# Reading mutations in a nanobody against a DUF5666 protein

The target is a DUF5666 domain-containing protein from Nitrospirota.

Target sequence: MAKNGLRFTTTGLFLLTVLWLCSMASAKDQEPFHVLGTVTSIDAKHIEVKTAKGSVVSLLLTKQVKYKNKGNPKSLDPPAVGDRVIIEASKDEKNKKVIATVVHYSAMRNAPPSR

Starting nanobody, numbered sequentially along the chain: QVQLVESGGGLVQAGGSLRLSCAASGFTDSGDFMGWYRQAPGKQRELVAAITAGGRTFYADFVEGRFTISRGNAKNTVYLQMNSLSVEDTAVYYCATQTLTAGATVYQYWGQGTQVTVSS

Predicted structure:
């Protein structure tokens, strides 16, 4: 006769509670934002972007960053100074930094005319 | 108080069209951009289209020329014309505006969202 069922019931309730809390915590980190503007400088660690309002914002580049050139979709190259960008970004609250996750740009270098 | 109100969502058959509207109130400038985001069940909210204070437009890759973002005459209204809709476009669509300062302070405002449902 199974007293093992009582152990599973207690463990199961505790695990379900923990999973529920973890899911709520993950949802708090899903607030997206974007940086739109023109590249003023870029190196291995940072990209600086001048916004439409004239502010210059520095974003951290990590090894996980992705570059997407709409003018040449097969390219994995980063943008150049002067390129217009839209950057998917996240806030790193622990280090108080803004991190670029995906950098979209459209460089006309050897690409068809855009709109 | 800044307020964004979306309208124009609804149920549409695949291949059909919808026009979303967003009216902004409670502020005197448009921030860095106004844009449309969408969120399907179980997915992260993603940018669909944006229009900057200077009028330049940006579109996500999946738009593929099917959607057009524009401003209304009063500059506090933004439209998203959505054509050739498919079931993958089913989501809640959110209007948003944003300003990011040099000190990395983000001012974001979101609407309540409008449901778009595309049936086959």
């Amino acid at each position: 006769m199974a007293k093992n069922g009582l152990r599973f019931t207690t463990t199961g309730l505790f695990l379900l509670t923990v999973l529920w809390l973890c899911s709520m915590a993950s949802a708090k980190d899903q607030e997206p934002f974007h940086v739109l503007g023109t590249v003023t400088s870029i190196d291995a660690k940072h990209i600086e972007v001048k916004t439409a309002k004239g502010s210059v914002v520095s974003l951290l580049l990590t090894k996980q960053v992705k570059y997407k050139n709409k003018g040449n979709p097969k390219s994995l190259d980063p943008p150049a100074v002067g390129d217009r960008v839209i950057i998917e970004a996240s806030k790193d609250e622990k280090n108080k930094k803004v991190i670029a996750t995906v950098v979209h740009y459209s460089a006309m270098r050897n690409a068809p005319p855009s709109r | 108080q800044v307020q964004l109100v979306e309208s124009g969502g609804g149920l549409v058959q695949a291949g059909g069209s919808l026009r979303l509207s967003c009216a902004a109130s409670g502020f005197t400038d448009s921030g860095d951009f106004m844009g449309w985001y969408r969120q399907a069940p179980g997915k992260q909210r993603e940018l669909v289209a944006a229009i900057t204070a200077g009028g330049r437009t940006f579109y996500a890759d999946f738009v593929e020329g099917r959607f057009t973002i524009s401003r209304g005459n009063a500059k506090n209204t933004v439209y998203l014309q959505m054509n050739s809709l498919s079931v993958e476009d089913t989501a809640v669509y959110y209007c948003a505006t944003q300003t990011l300062t040099a000190g990395a302070t983000v001012y974001q405002y979101w609407g309540q969202g409008t449901q778009v449902t595309v049936s086959s």

Every structure and every change in binding described here comes from computation, not measurement.

## Aspartate in place of Thr52

With aspartate in place of Thr52, in the binder's CDR2, predicted affinity rises. Threonine rests against target Leu36, whereas aspartate lies against target Ala52. The new carboxylate forms no salt bridge, so the contacts offer no clear reason for the gain. This mutant becomes the current lead.

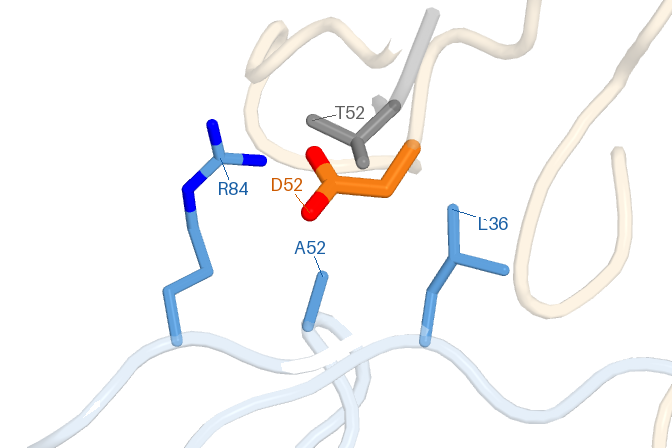
Aspartate in place of Thr52 near target Leu36, Ala52 and Arg84, with the old side chain gray, the new one orange and target residues blue. The close-ups each come from a single predicted structure, whose polar contacts are dashed; the discussion ignores those that don't recur across predictions.

## Isoleucine in place of Leu100, glycine in place of Ala104

Two CDR3 mutations, isoleucine in place of Leu100 and glycine in place of Ala104, give a better predicted binder. Position 100 keeps its hydrophobic contact with target Val57 and trades target Phe33 for Ser55. Position 104 leaves target Lys96 and Lys97 and only grazes Val56 and Val57.

Elsewhere, binder Asp32 gains packing and a hydrogen bond with target Lys53, and binder Asp52 reaches target Leu36. The benefit may therefore extend beyond CDR3, though neither mutation can be credited alone. Both are carried forward.

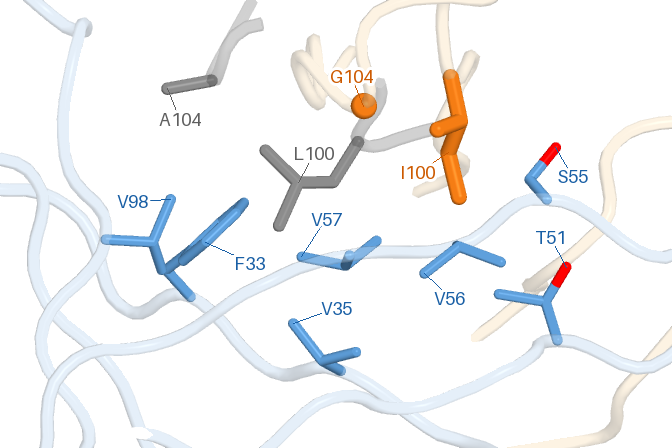
Isoleucine in place of Leu100 and glycine in place of Ala104, with target Phe33, Ser55, Val56 and Val57.

## Glutamate in place of Asp32

Glutamate in place of Asp32, in CDR1, leaves predicted affinity about the same. Both acids hydrogen-bond to target Thr51 and pack against Thr51 and Lys53. The longer one bonds to target Ser55 instead of the Lys53 backbone. Binder Arg45 gains a salt bridge to target Glu31 while contacts with target Pro32, His34 and Leu36 lapse, so gains and losses may cancel. The current lead stays.

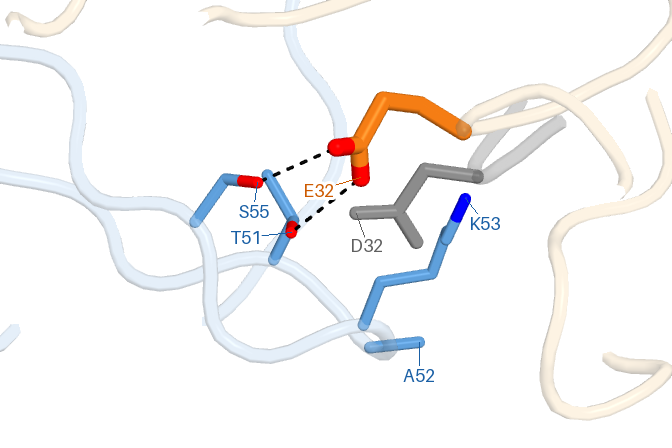
Glutamate in place of Asp32, beside target Thr51, Lys53 and Ser55.

## Isoleucine in place of Ser30

Predicted affinity hardly moves with isoleucine in place of Ser30. This CDR1 position hydrogen-bonds to target Lys53 through its backbone, which either residue can supply. The larger hydrophobic side chain finds no partner, and it is not kept.

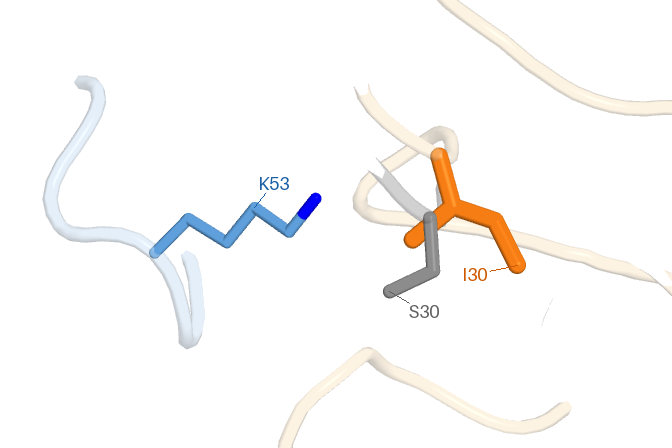
Isoleucine in place of Ser30, near target Lys53.

## Glutamate in place of Asp32, valine in place of Ala53, arginine in place of Thr57

Combining glutamate in place of Asp32 with two CDR2 mutations, valine in place of Ala53 and arginine in place of Thr57, yields a comparable predicted binder. Glutamate again reaches target Ser55, and valine touches target Ala52 as well as Lys53. Arginine loses threonine's backbone hydrogen bond to target Arg84 and finds no lasting contact. Packing on target Pro32, His34 and Leu36 also thins. The current lead is unchanged.

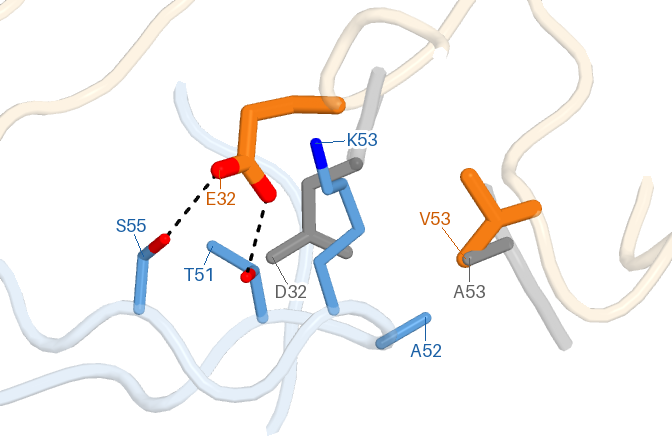
Glutamate in place of Asp32 and valine in place of Ala53, with target Thr51, Ala52, Lys53 and Ser55.

## Glutamate in place of Gly31, valine in place of Ile51

With glutamate in place of Gly31 in CDR1 and valine in place of Ile51 in CDR2, predicted affinity holds roughly steady. Glycine only brushes target Lys53, and glutamate has no stable partner. Either residue at 51 just grazes target Leu36. Both sites appear peripheral here, and neither mutation is adopted.

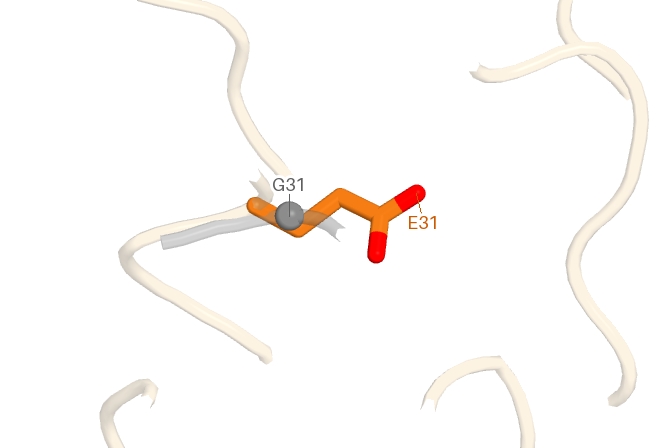
Glutamate in place of Gly31, with no target residue near enough to draw.

## Methionine in place of Phe58, tryptophan in place of Tyr59

Methionine in place of Phe58 and tryptophan in place of Tyr59, both in CDR2, make a poorer predicted binder. Phenylalanine lies against target Ile86, and methionine adds Leu36 and Arg84. Tryptophan turns a glancing contact with target Lys70 into a backbone hydrogen bond and meets target Pro112. These added contacts do not explain the decline, although exchanging a rigid ring for a flexible chain may carry a cost. The pair is dropped.

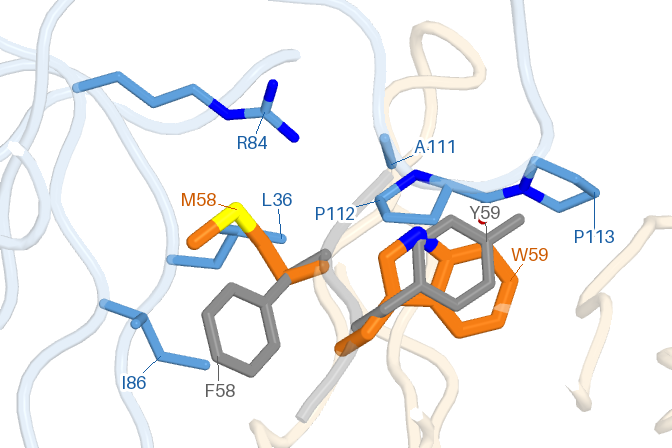
Methionine in place of Phe58 and tryptophan in place of Tyr59, with target Leu36, Arg84, Ile86 and Pro112.

## Tyrosine in place of Phe58, proline in place of Val106

Predicted affinity is much the same with tyrosine in place of Phe58 and proline in place of Val106. Tyrosine preserves the ring against target Ile86. In CDR3, proline retains valine's packing on target Phe33 and Val57 and its backbone hydrogen bond to Lys91, and now also leans on that lysine. Losses at target His34, Leu36 and Lys53 may offset this. The current lead stands.

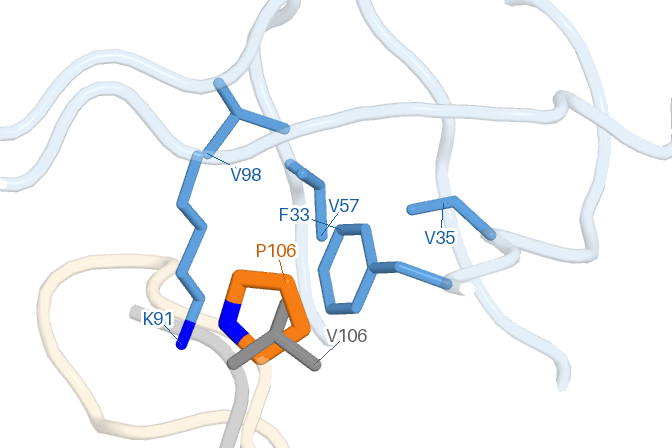
Proline in place of Val106, among target Phe33, Val57, Lys91 and Val98.

## Serine in place of Asp32

The mutant with serine in place of Asp32 is expected to be a weaker binder. Serine still touches target Thr51 but loses the hydrogen bond to it, along with aspartate's hold on target Lys53. Binder Ser30 also loses its backbone bond to Lys53. Since glutamate is tolerated here, serine is probably too short to span both target residues. Aspartate stays.

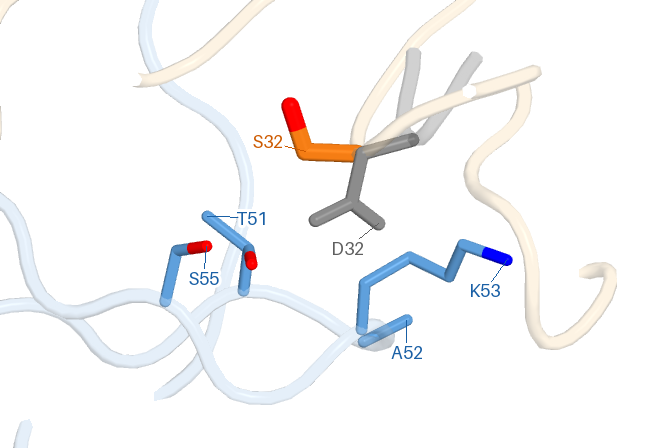
Serine in place of Asp32, beside target Thr51, Ala52 and Lys53.

## Alanine in place of Ser30

Alanine in place of Ser30 makes little difference to predicted affinity. As with isoleucine, the backbone hydrogen bond to target Lys53 survives, suggesting that the side chain matters little in the current lead. Serine is retained.

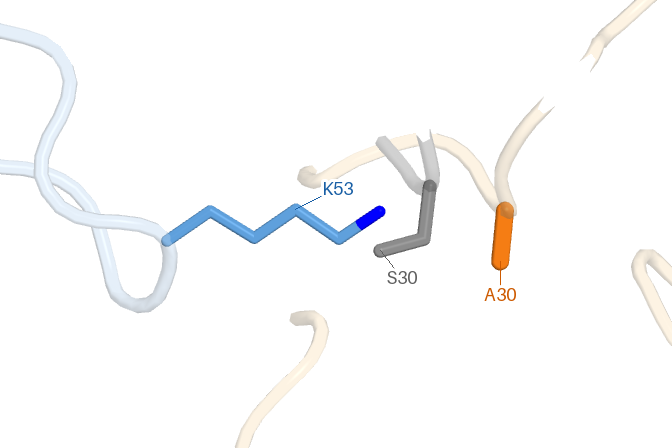
Alanine in place of Ser30, near target Lys53.

## Lysine in place of Asp32, valine in place of Phe58

With lysine in place of Asp32 and valine in place of Phe58, predicted affinity falls. Lysine loses the contacts with target Thr51 and scarcely reaches target Lys53, whose positive charge may repel it. Valine meets target Leu36 and Ile86 but offers less surface than a ring. Either mutation could be responsible, and both are set aside.

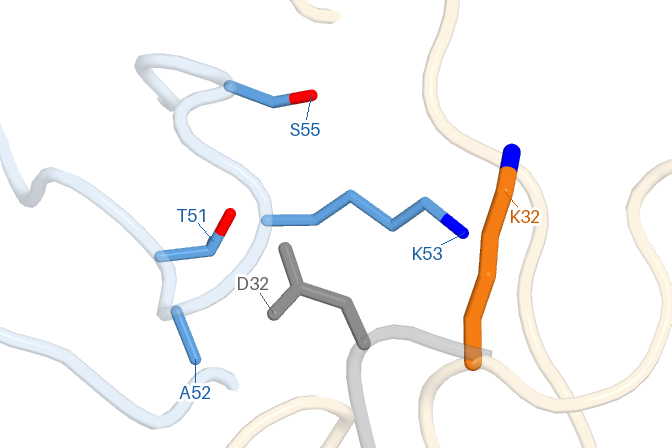
Lysine in place of Asp32, with target Thr51, Lys53 and Ser55.

## Tryptophan in place of Phe58

Tryptophan in place of Phe58 is expected to bind about as strongly as the current lead. Its larger ring rests on target Ile86 just as phenylalanine does and gains no new partner. The site seems to accept different aromatic rings without rewarding extra size, and phenylalanine remains.

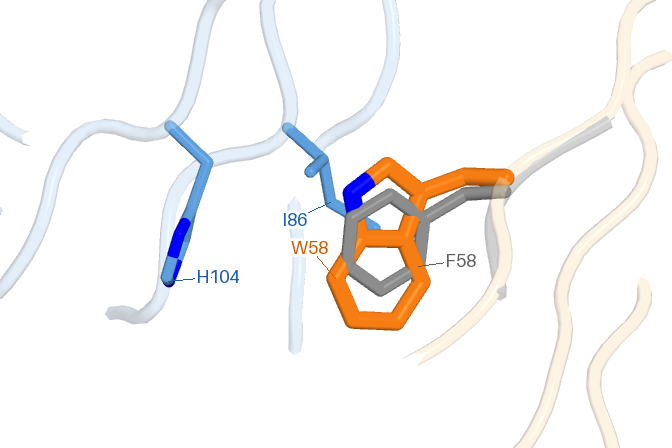
Tryptophan in place of Phe58, near target Ile86 and His104.

## Threonine in place of Gln98, tryptophan in place of Gln108

When CDR3 carries threonine in place of Gln98 and tryptophan in place of Gln108, predicted affinity decreases. The glutamines hydrogen-bond to the target backbone at His34 and Pro32, respectively, and both bonds disappear. The shorter threonine hardly reaches His34, while tryptophan settles against target Phe33 and Lys91. Framework residues Tyr37 and Arg45 also come away from target Pro32. The new packing apparently cannot repay these losses, and the glutamines stay.

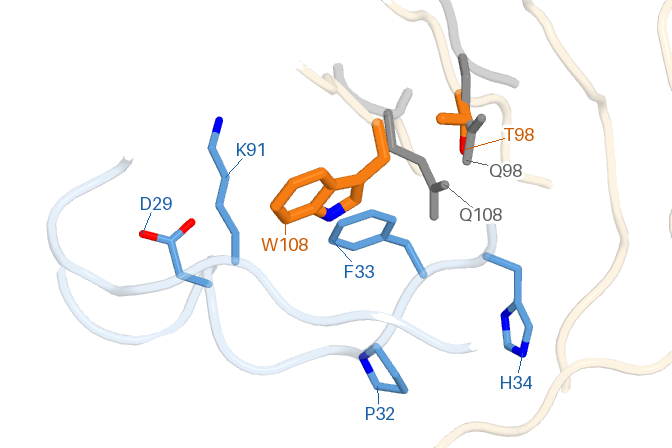
Threonine in place of Gln98 and tryptophan in place of Gln108, with target Pro32, Phe33, His34 and Lys91.

## Threonine in place of Ser30, tyrosine in place of Gln108

Threonine in place of Ser30 together with tyrosine in place of Gln108 gives a far poorer predicted binder. Threonine keeps the backbone bond to target Lys53. Tyrosine trades the bond to the target's Pro32 backbone for packing on Phe33, and the nanobody shifts on the target, losing contacts at Glu31, Leu36 and Lys53. Because position 30 tolerates other residues, tyrosine is the likelier cause, though it is not tested alone. Neither is kept.

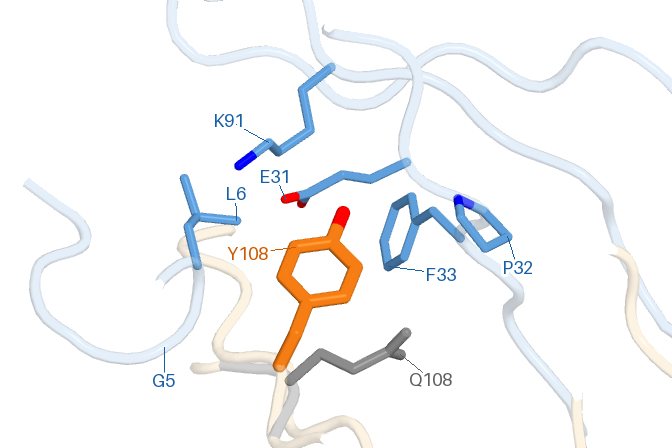
Tyrosine in place of Gln108 near target Glu31, Pro32, Phe33 and Lys91, with the old binder overlaid on the new pose.

## Tyrosine in place of Asp32, tryptophan in place of Phe33, proline in place of Val106

With tyrosine in place of Asp32, tryptophan in place of the binder's Phe33 and proline in place of Val106, predicted affinity increases. Tyrosine gives up aspartate's hydrogen bonds but still packs against target Thr51 and Lys53, and it extends to target Leu36, touching it and bonding to its backbone. Tryptophan moves the packing at position 33 from target His34 to Leu36 and hydrogen-bonds to the His34 backbone. Proline keeps valine's contacts and adds target Val98.

Binder Tyr37 also gains a bond to the His34 backbone, while binder Gln108 and Trp110 lose hydrogen bonds. Rings with polar groups plausibly suit this target strand because they can cover side chains and bond to backbone together. Proline's earlier neutral showing points toward the CDR1 pair, but no mutation is isolated. All three enter the current lead.

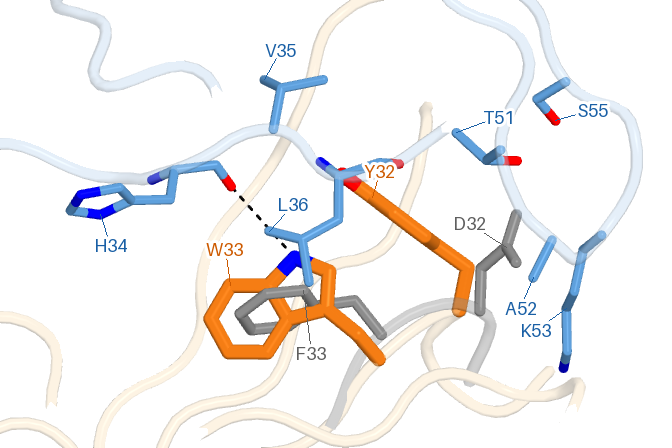
Tyrosine in place of Asp32 and tryptophan in place of Phe33, with target His34, Leu36, Thr51 and Lys53.

## Asparagine in place of Gly31

Asparagine in place of Gly31 is expected to produce a weaker binder. Both residues only skim target Lys53, but binder Asp29 loses its salt bridge to that lysine and binder Ser30 loses its hydrogen bonds to it. Asparagine may disturb the loop's shape. Glutamate is tolerated here in an earlier mutant, so the effect may depend on the residue or on the altered CDR1. Glycine stays.

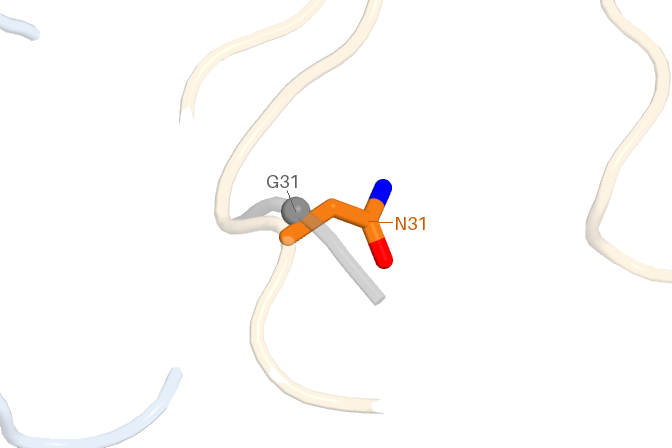
Asparagine in place of Gly31, with no target residue close enough to show.

## Tryptophan in place of Ala50, aspartate in place of Phe58

With tryptophan in place of Ala50 and aspartate in place of Phe58, both in CDR2, predicted affinity falls sharply. Alanine only grazes target Leu36, whereas tryptophan presses on His34, Leu36 and Ile86. Aspartate forms a salt bridge with target Arg84 and keeps Ile86 but loses Leu36. Binder Trp33 and Tyr37 both lose their bonds to the target's His34 backbone, so crowding, the missing ring at 58, or both may be at fault. The pair is discarded.

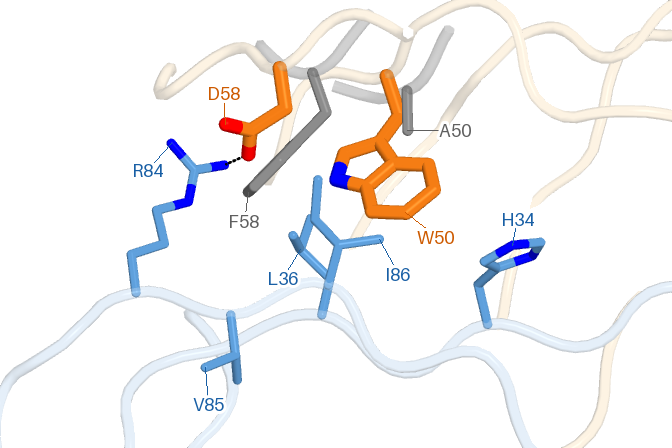
Tryptophan in place of Ala50 and aspartate in place of Phe58, with target His34, Leu36, Arg84 and Ile86.

## Serine in place of Asp52, lysine in place of Gly54, alanine in place of Phe58

Serine in place of Asp52, lysine in place of Gly54 and alanine in place of Phe58 make a much poorer predicted binder. In the current lead's CDR2, Asp52 rests on target Ala52, Gly54 brushes it, and Phe58 covers target Leu36, Arg84 and Ile86. The mutant cannot be placed reliably on the target, so its contacts are unknown. Losing the ring is one possible cause. None of these mutations is kept.

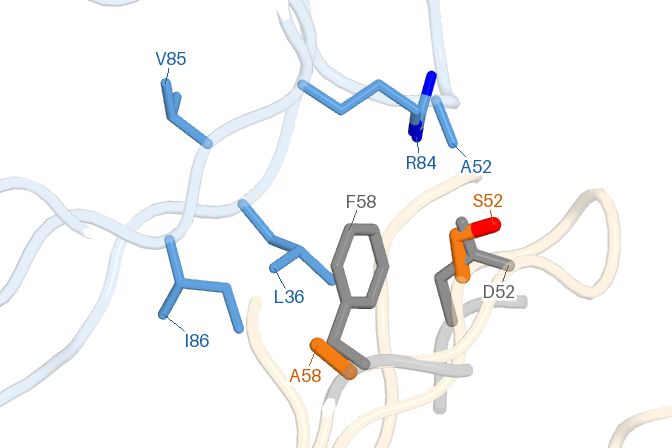
Serine in place of Asp52 and alanine in place of Phe58, with target Leu36, Ala52, Arg84 and Ile86.

## The resulting nanobody and what the target wants

The best design overall carries Tyr32, Trp33, Asp52, Ile100, Gly104 and Pro106. It is expected to be a far stronger binder than the starting nanobody, and its interface is modelled with confidence.

Final sequence: QVQLVESGGGLVQAGGSLRLSCAASGFTDSGYWMGWYRQAPGKQRELVAAIDAGGRTFYADFVEGRFTISRGNAKNTVYLQMNSLSVEDTAVYYCATQTITAGGTPYQYWGQGTQVTVSS

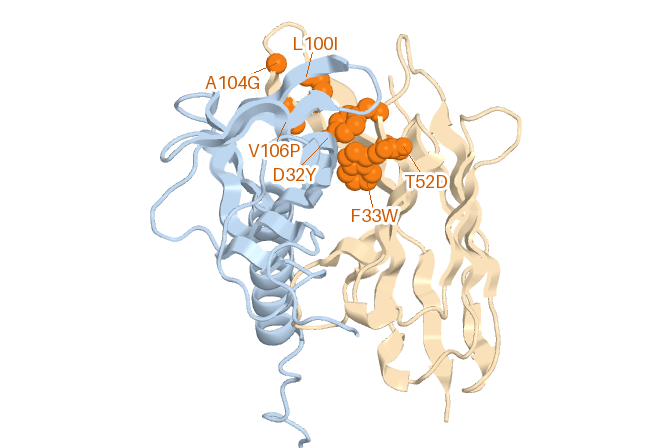
The whole final complex, with the target pale blue, the binder pale orange and side chains that differ from the start as orange spheres.

The predictions favor a binder that hydrogen-bonds to the target backbone at His34 and Leu36 while covering their side chains. Binder Tyr32, Trp33, Tyr37 and Gln98 share this work. Position 32 appears to need enough reach to engage target Thr51 and Lys53, but not a negative charge. Binder Asp29 and Ser30 also hold Lys53, with glycine preferred over asparagine beside them.

They also favor an aromatic ring at binder position 58 against target Ile86, aspartate over threonine at 52, and compact hydrophobic residues at 100 and 106 around target Val57, accompanied by glycine at 104.

The predictions argue against serine at binder position 32. On the less direct evidence of combined mutations, they also disfavor lysine there, nonaromatic residues at 58, tryptophan at 50, threonine at 98 and aromatic rings at 108. Added packing tends to fare poorly when it costs the hydrogen bonds to the target's His34 backbone.